# Fitting a minibinder to a Streptomyces DUF6233 domain

How do you hold a protein by the edge of a β-strand? Backbone groups there want hydrogen-bond partners, while the greasy, aromatic and charged side chains around them each ask for different company. That is the problem posed by our target, a DUF6233 domain-containing protein from Streptomyces. Every structure here is a prediction, and every effect on binding is judged by computation, not measured.

Target sequence: MAEEDPEPRVLVVLPDGQVLNGILRGRRRDPDGVWWYQTTVDIRATSVQPVPGQDYGSVPTVVQDTYPWQFEAPDTPGETTGILHRGDCTVATGRLTPMSDPVQARAFLREGWATACETCGPDPQ

Starting binder, 83 residues: SNVIIRIDIYIGEDEIIYNFRDEDDNLLATLVVRKDGSFKPLIIPEYFDKASEEEKEIVEKLLGAMTPEMAKEVIKLQLELLQ

Backbone model:
């Protein structure tokens, strides 16, 4: 049984500069206190304008939601390789992007976009 | 009208991550875009190689649009739209 709730709509910018209506699924605060907004956009011909004055404060704050991995982005301009951590890694720092997809985590390691954190030893299967 | 590609997008202050999925939620590609103009496109061969031509075309078009200037503009515009 599927329930459709009205969810806040948000304008999302695609990599080619298109602006589409997306669904704001939630938001998170990383350990540095920086907010992340989790959204979904479907590629179709249809677009819906956002409601002016949308209150994003009503979007659920995900507290203690765990994810298996997190990606520490490189913090030096020009560096292209970050660090993959377990979601509970105590040495993870800086800009941390949650990563719940083991395929993505494995690909980041395989392609050299991340190296595995030596402290927590992530092992995406 | 069916959904061809679903994009999960994580928007932070200094970067955006796009995860491109097919209708079965398989990850076809991912893209990290940073405020300083750097970006990292990544194809996931296990699923991308099996994708339909339409799915491949959409993903390749979106990944191929990235330049340092576009990365900065995308971040700037996205943050303005969230205000």
């Amino acid at each position: 049984m599927a329930e459709e709730d009205p969810e806040p709509r948000v304008l999302v910018v695609l990599p080619d500069g298109q602006v589409l209506n997306g669904i704001l699924r939630g938001r998170r605060r990383d350990p540095d206190g920086v907010w992340w907004y989790q959204t979904t956009v479907d590629i179709r011909a249809t677009s819906v304008q956002p409601v002016p004055g949308q209150d994003y404060g009503s979007v659920p704050t995900v507290v203690q939601d765990t994810y298996p991995w997190q990606f520490e982005a490189p913090d030096t301009p020009g560096e292209t390789t970050g660090i993959l951590h377990r979601g509970d890694c105590t040495v993870a720092t800086g800009r941390l992007t949650p990563m719940s997809d083991p395929v993505q985590a494995r690909a980041f390691l395989r392609e050299g976009w991340a190296t595995a954190c030596e402290t927590c030893g992530p092992d995406p299967q | 009208s069916n959904v061809i590609i679903r994009i999960d997008i994580y928007i932070g202050e200094d970067e955006i991550i796009y995860n491109f999925r097919d209708e079965d939620d398989n990850l076809l590609a991912t893209l990290v875009v940073r405020k300083d103009g750097s970006f990292k496109p990544l194809i996931i061969p296990e699923y991308f190689d099996k994708a339909s031509e339409e799915e491949k075309e959409i993903v390749e078009k979106l990944l191929g649009a990235m330049t340092p200037e576009m990365a900065k503009e995308v971040i700037k515009l996205q943050l303005e739209l969230l205000q």

The binder's first strand pairs with the target between Y37 and I43, while its second strand and later helices cover target V12 to D16. Each round makes two mutations in the working design, our best binder so far.

## Round 1: Y10W and R21Y

Under Y10W and R21Y, predicted affinity holds steady. In strand 1, the tyrosine touches target W36 and Q38, but the larger tryptophan keeps only Q38. In strand 2, Y21 gives up the arginine's salt bridge to target D101. We keep the starting design.

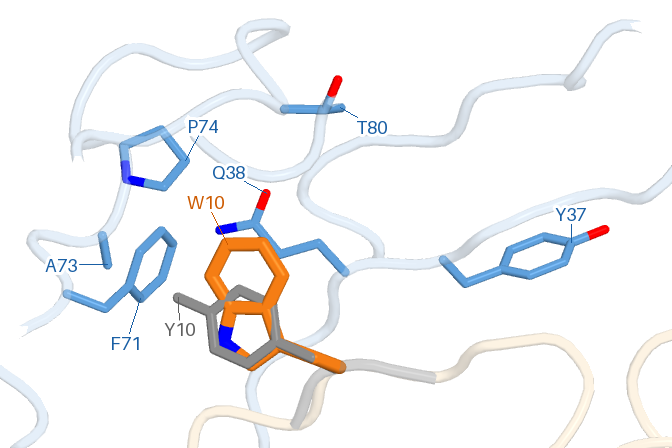
Y10W near target Y37 and Q38, with the old side chain gray, the new one orange and target residues blue. The close-ups each come from a single predicted structure, whose polar contacts are dashed; the text follows the consensus of the predictions, so the two can differ.

## Round 2: V32L and E46D

Following V32L and E46D, the modelled complex is about equally stable. Strand 3 trades valine's contact with target F108 for a glancing one with F71, and the shorter acid in helix 1 loses a faint contact with target R110. Neither is kept.

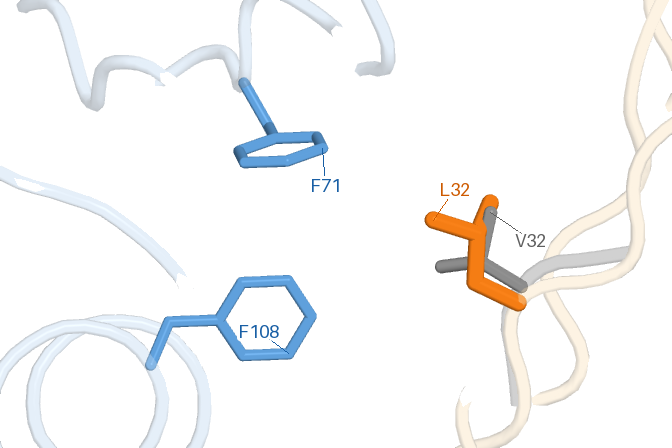
V32L with target F71 and F108.

## Round 3: D8N and G12S

Set against the working design, the D8N and G12S variant shows superior predicted binding. Both lie in strand 1. Neutral N8 gives up a hydrogen bond to target T40, while serine rests against target W36, which glycine hardly reaches. Binder K61 also gains a salt bridge to target D16. We cannot divide the credit, and both mutations go forward.

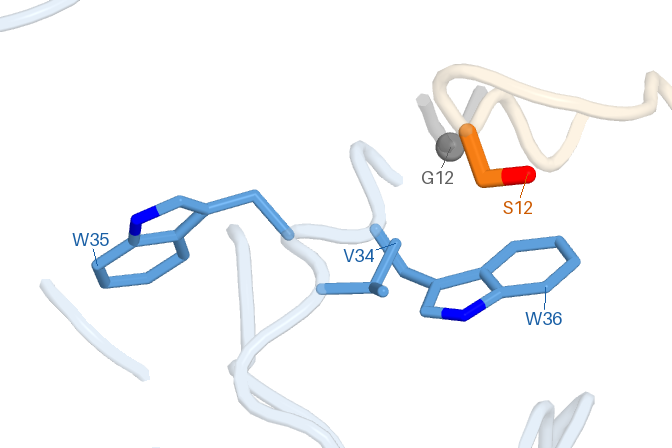
G12S beside target V34, W35 and W36.

## Round 4: V3L and L62F

V3L and L62F may leave the binder about equally potent, by prediction. Near the N-terminus, leucine keeps target D42 but loses R44. In helix 2, phenylalanine covers the same target L14, P15 and D16 as leucine, so the ring seems tolerated without adding much. The working design stands.

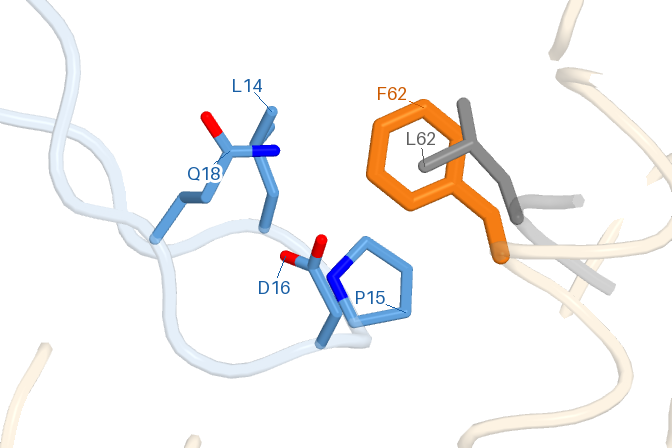
L62F against target L14, P15 and D16.

## Round 5: E13W and L31F

Against the working design, E13W with L31F likely loses on predicted binding. Loop position 13 still meets target V34, and position 31 in strand 3 still meets target P15. Binder V74, however, loses P15, perhaps because the added bulk crowds that proline. We discard both.

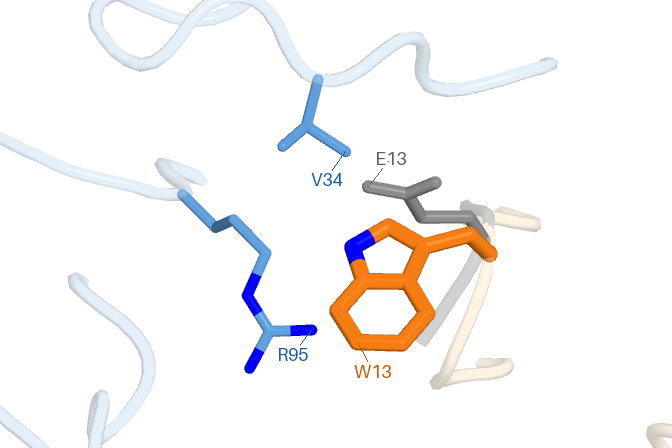
E13W near target V34 and R95.

## Round 6: I11V and T30V

The computed outcome of I11V and T30V is no real change in binding. V11 keeps the backbone hydrogen bond to target Y37. In strand 3, valine lacks the hydroxyl that threonine offers target Q104, and the binder shifts, losing its K61 salt bridge too. Neither mutation stays.

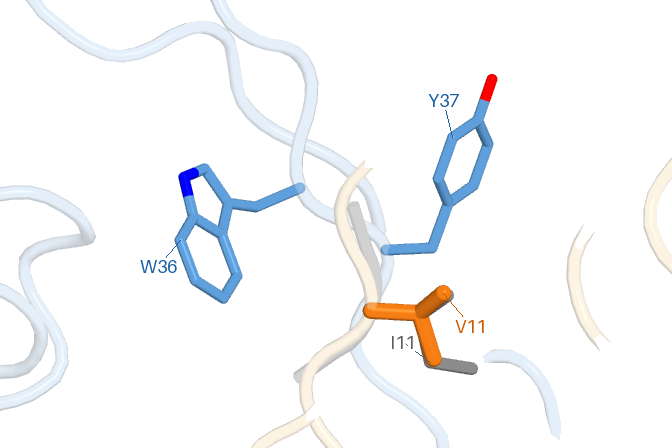
I11V beside target W36 and Y37.

## Round 7: Y10W and R21Y

Under Y10W and R21Y, now added alongside N8 and S12, predicted affinity goes up. The broad indole reaches target R28 and Y37 as well as W36 and Q38. Y21 replaces the salt bridge to target D101 with a hydrogen bond. This pair only tied in round 1, so its value apparently depends on its neighbours. Both join the working design.

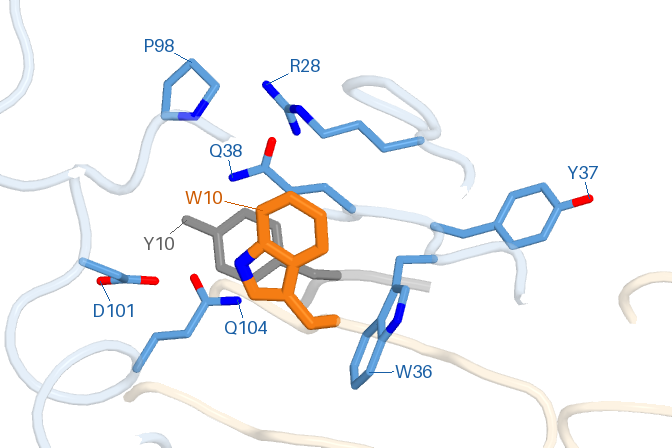
Y10W among target R28, W36, Y37 and Q38.

## Round 8: I4R and N8D

Following I4R and N8D, the modelled complex is less stable. In strand 1, R4 keeps isoleucine's contacts, but puts a positive charge beside target R44. D8 recovers its hydrogen bond to target T40, while the binder shifts and its I7 leaves target L14. Either new charge could be responsible, and we keep neither.

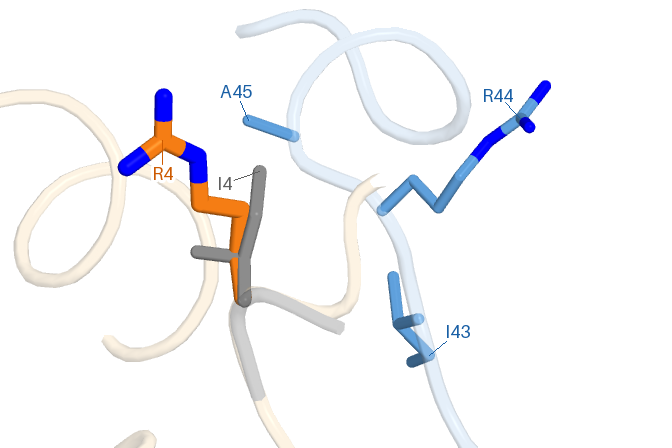
I4R alongside target I43, R44 and A45.

## Round 9: W10T and I44E

Compared with the working design, the W10T and I44E variant has inferior predicted binding. Little threonine retains only target W36 from tryptophan's broad footprint. In strand 4, glutamate brings a charge to the fringe of nonpolar target V103 and A107. Lost aromatic surface is a plausible cause, though not an isolated one. Both are dropped.

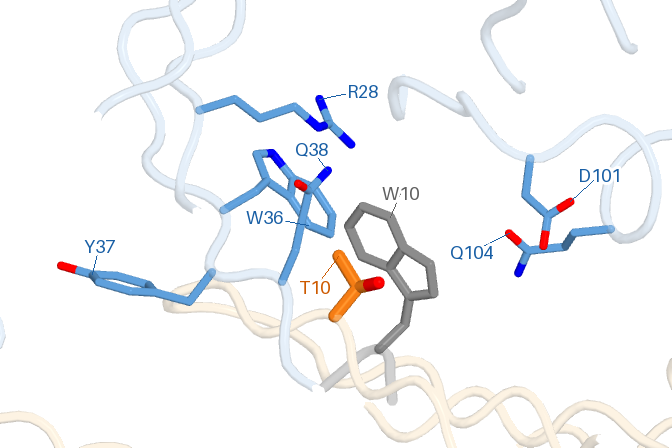
W10T with target R28, W36, Y37 and Q38.

## Round 10: L62I and L82R

L62I and L82R may render the binder less potent, the models suggest. Isoleucine, branching closer to the backbone, keeps target P15 but loses L14 and D16. In helix 3, arginine abandons leucine's light contact with target V10 and Y37. We set both aside.

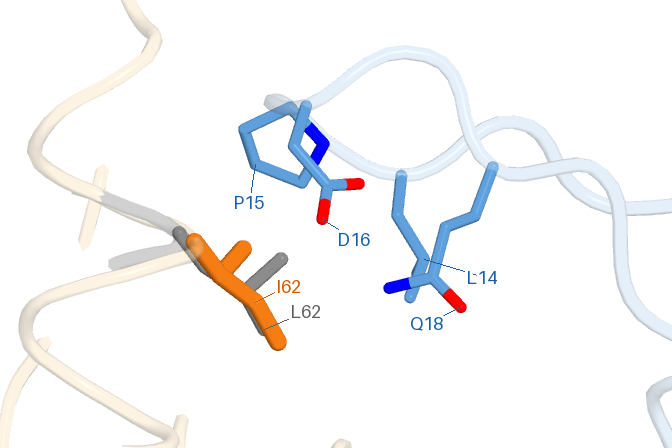
L62I near target L14, P15 and D16.

## Round 11: I11R and L62I

Against the working design, I11R with L62I likely ties on predicted binding. I62 again holds only target P15, while R11 keeps its backbone bond and also leans on target Y37 in a shifted complex. Either arginine compensates here, or L62I costs little and L82R explains the previous loss. Nothing is carried forward.

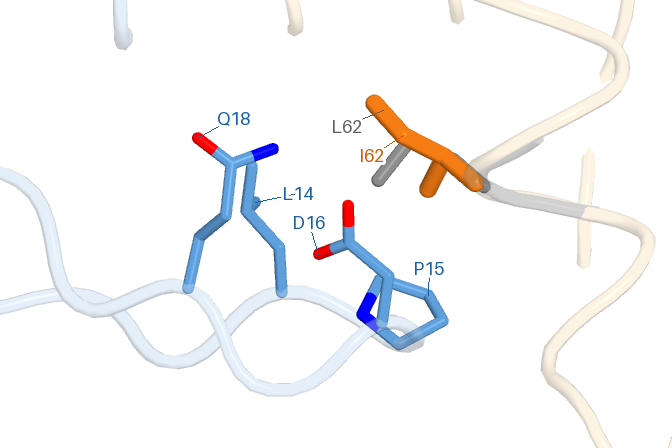
L62I, in the I11R variant, near target L14, P15 and D16.

## Round 12: I7M and K61R

The predicted outcome of I7M and K61R is a gain in binding. In strand 1, methionine keeps target L14 and I43 and now nestles against V41, as does binder I9 once the binder resettles. R61 in helix 2 loses lysine's salt bridge to target D16. That points, by inference, to a flexible nonpolar chain fitting this greasy patch better. We adopt both.

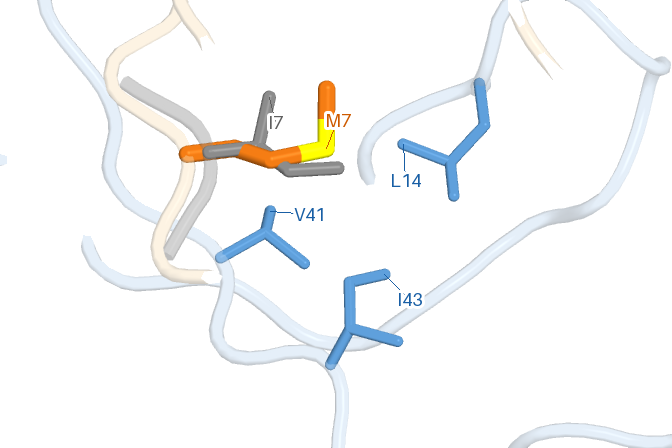
I7M among target L14, V41 and I43.

## Round 13: M7W and L63M

Under M7W and L63M, predicted affinity falls sharply. Position 63 in helix 2 has no lasting target contact either way. Tryptophan adds target P15 to methionine's partners, but the binder moves: its N2 loses a backbone bond to target A45, and its V3 leaves target D42 and R44. The rigid ring is probably too large. Both are rejected.

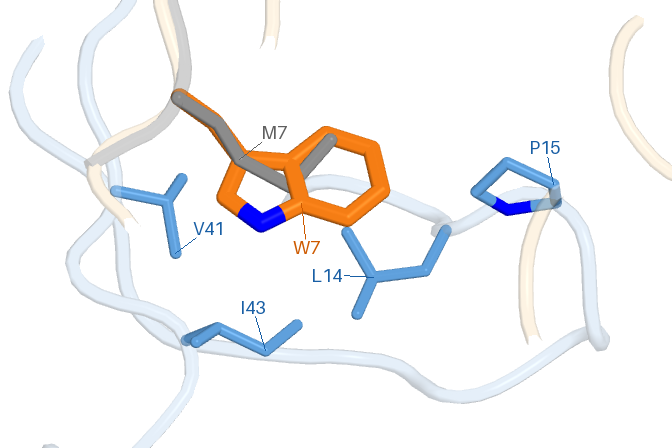
M7W with target L14, P15, V41 and I43.

## Round 14: Y21E and I44H

Following Y21E and I44H, the modelled complex is about as stable as before. Y21 has by now lost steady contact with the target, and glutamate finds none. Position 44 merely grazes target T97 instead of P98. Both look peripheral, and the working design is unchanged.

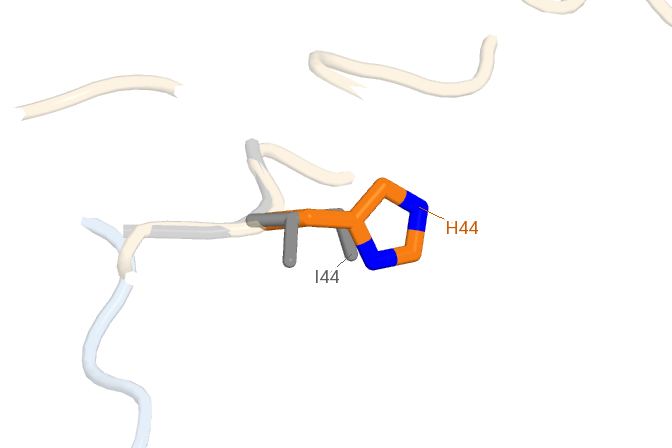
I44H, with no target residue close enough to be drawn.

## Round 15: Y18E and D25E

Set beside the working design, the Y18E and D25E variant is computed to bind less well. In strand 2, tyrosine hydrogen-bonds to the target's V13 backbone and lies against L14 and P15; glutamate keeps only P15. Loop position 25 loses just a faint contact with target R95, so replacing the ring with a charge is the likelier culprit. Neither is retained.

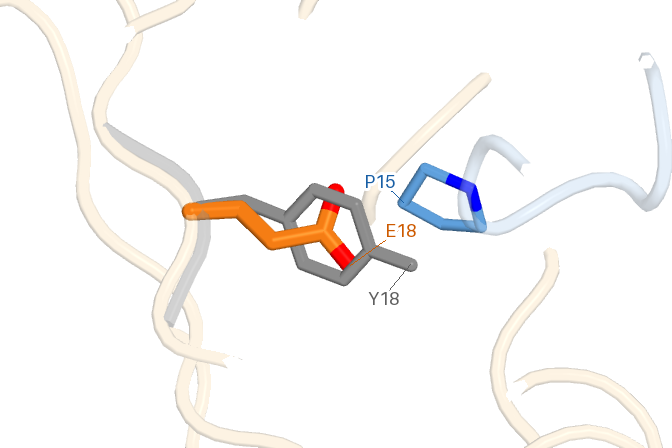
Y18E beside target P15.

## Round 16: V3I and L27I

V3I and L27I may make the binder less potent, by prediction. I3 keeps target D42 and R44, and loop residue I27, where leucine only brushes target T97, now meets D101, V103 and Q104. The binder shifts, but these contacts do not explain the loss. We drop both.

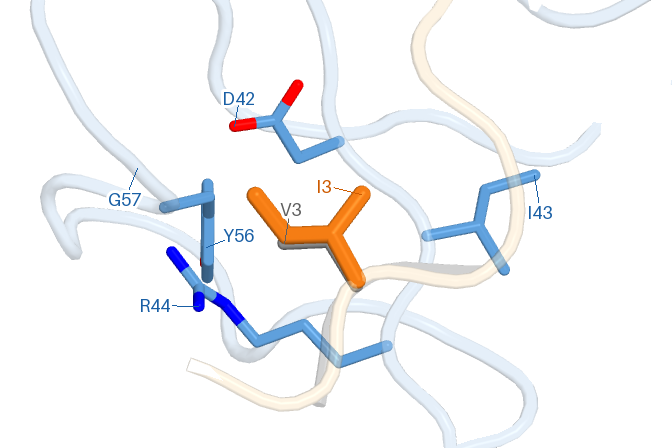
V3I near target D42, I43 and R44.

## Round 17: M7K and I58L

Against the working design, M7K with I58L likely loses heavily on predicted binding. Lysine still touches target L14 and I43 but gives up V41, and L58 in helix 2 keeps target I43 but loses V48. The binder shifts again. Placing a charge among greasy side chains is probably costly, although I58L may contribute. Neither is kept.

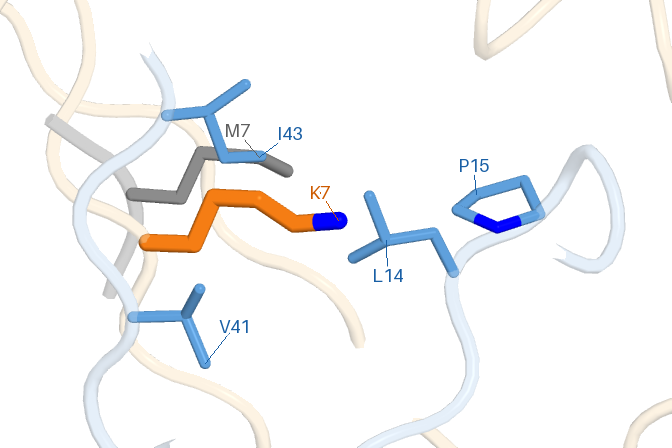
M7K with target L14, P15, V41 and I43.

## What this target wants

The best design comes from round 12 and carries I7M, D8N, Y10W, G12S, R21Y and K61R. Its modelled interface is confident, and its predicted binding is far better than at the start.

Final sequence: SNVIIRMNIWISEDEIIYNFYDEDDNLLATLVVRKDGSFKPLIIPEYFDKASEEEKEIVERLLGAMTPEMAKEVIKLQLELLQ

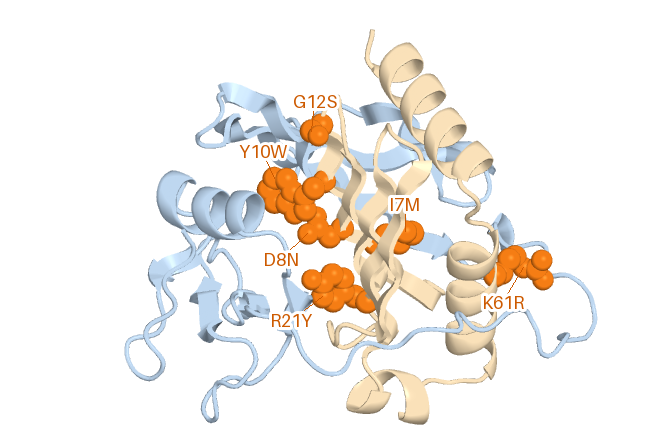
The final complex, target pale blue and binder pale orange, with side chains that differ from the start as orange spheres.

Because mutations come in pairs, individual preferences remain inferences. The predictions favor a binder whose backbone, from positions 2 to 11, pairs with target A45 through Y37. Along that strand they favor flexible, nonpolar methionine at 7 against target L14, V41 and I43, and a broad aromatic at 10 over target R28, W36 and Q38, accompanied by neutral N8 and small S12.

Around target V13 to D16, they favor Y18, with both ring and hydroxyl, and a nonpolar cover from binder L31, L62, M66 and V74. Binder Q78 adds hydrogen bonds to the target backbone, while positions 21 and 44 appear forgiving.

Above all, the predictions argue against a bulky ring or a charge at position 7, and more tentatively against shrinking 10 or putting an acid at 18. Extra contacts alone do not promise better predicted binding.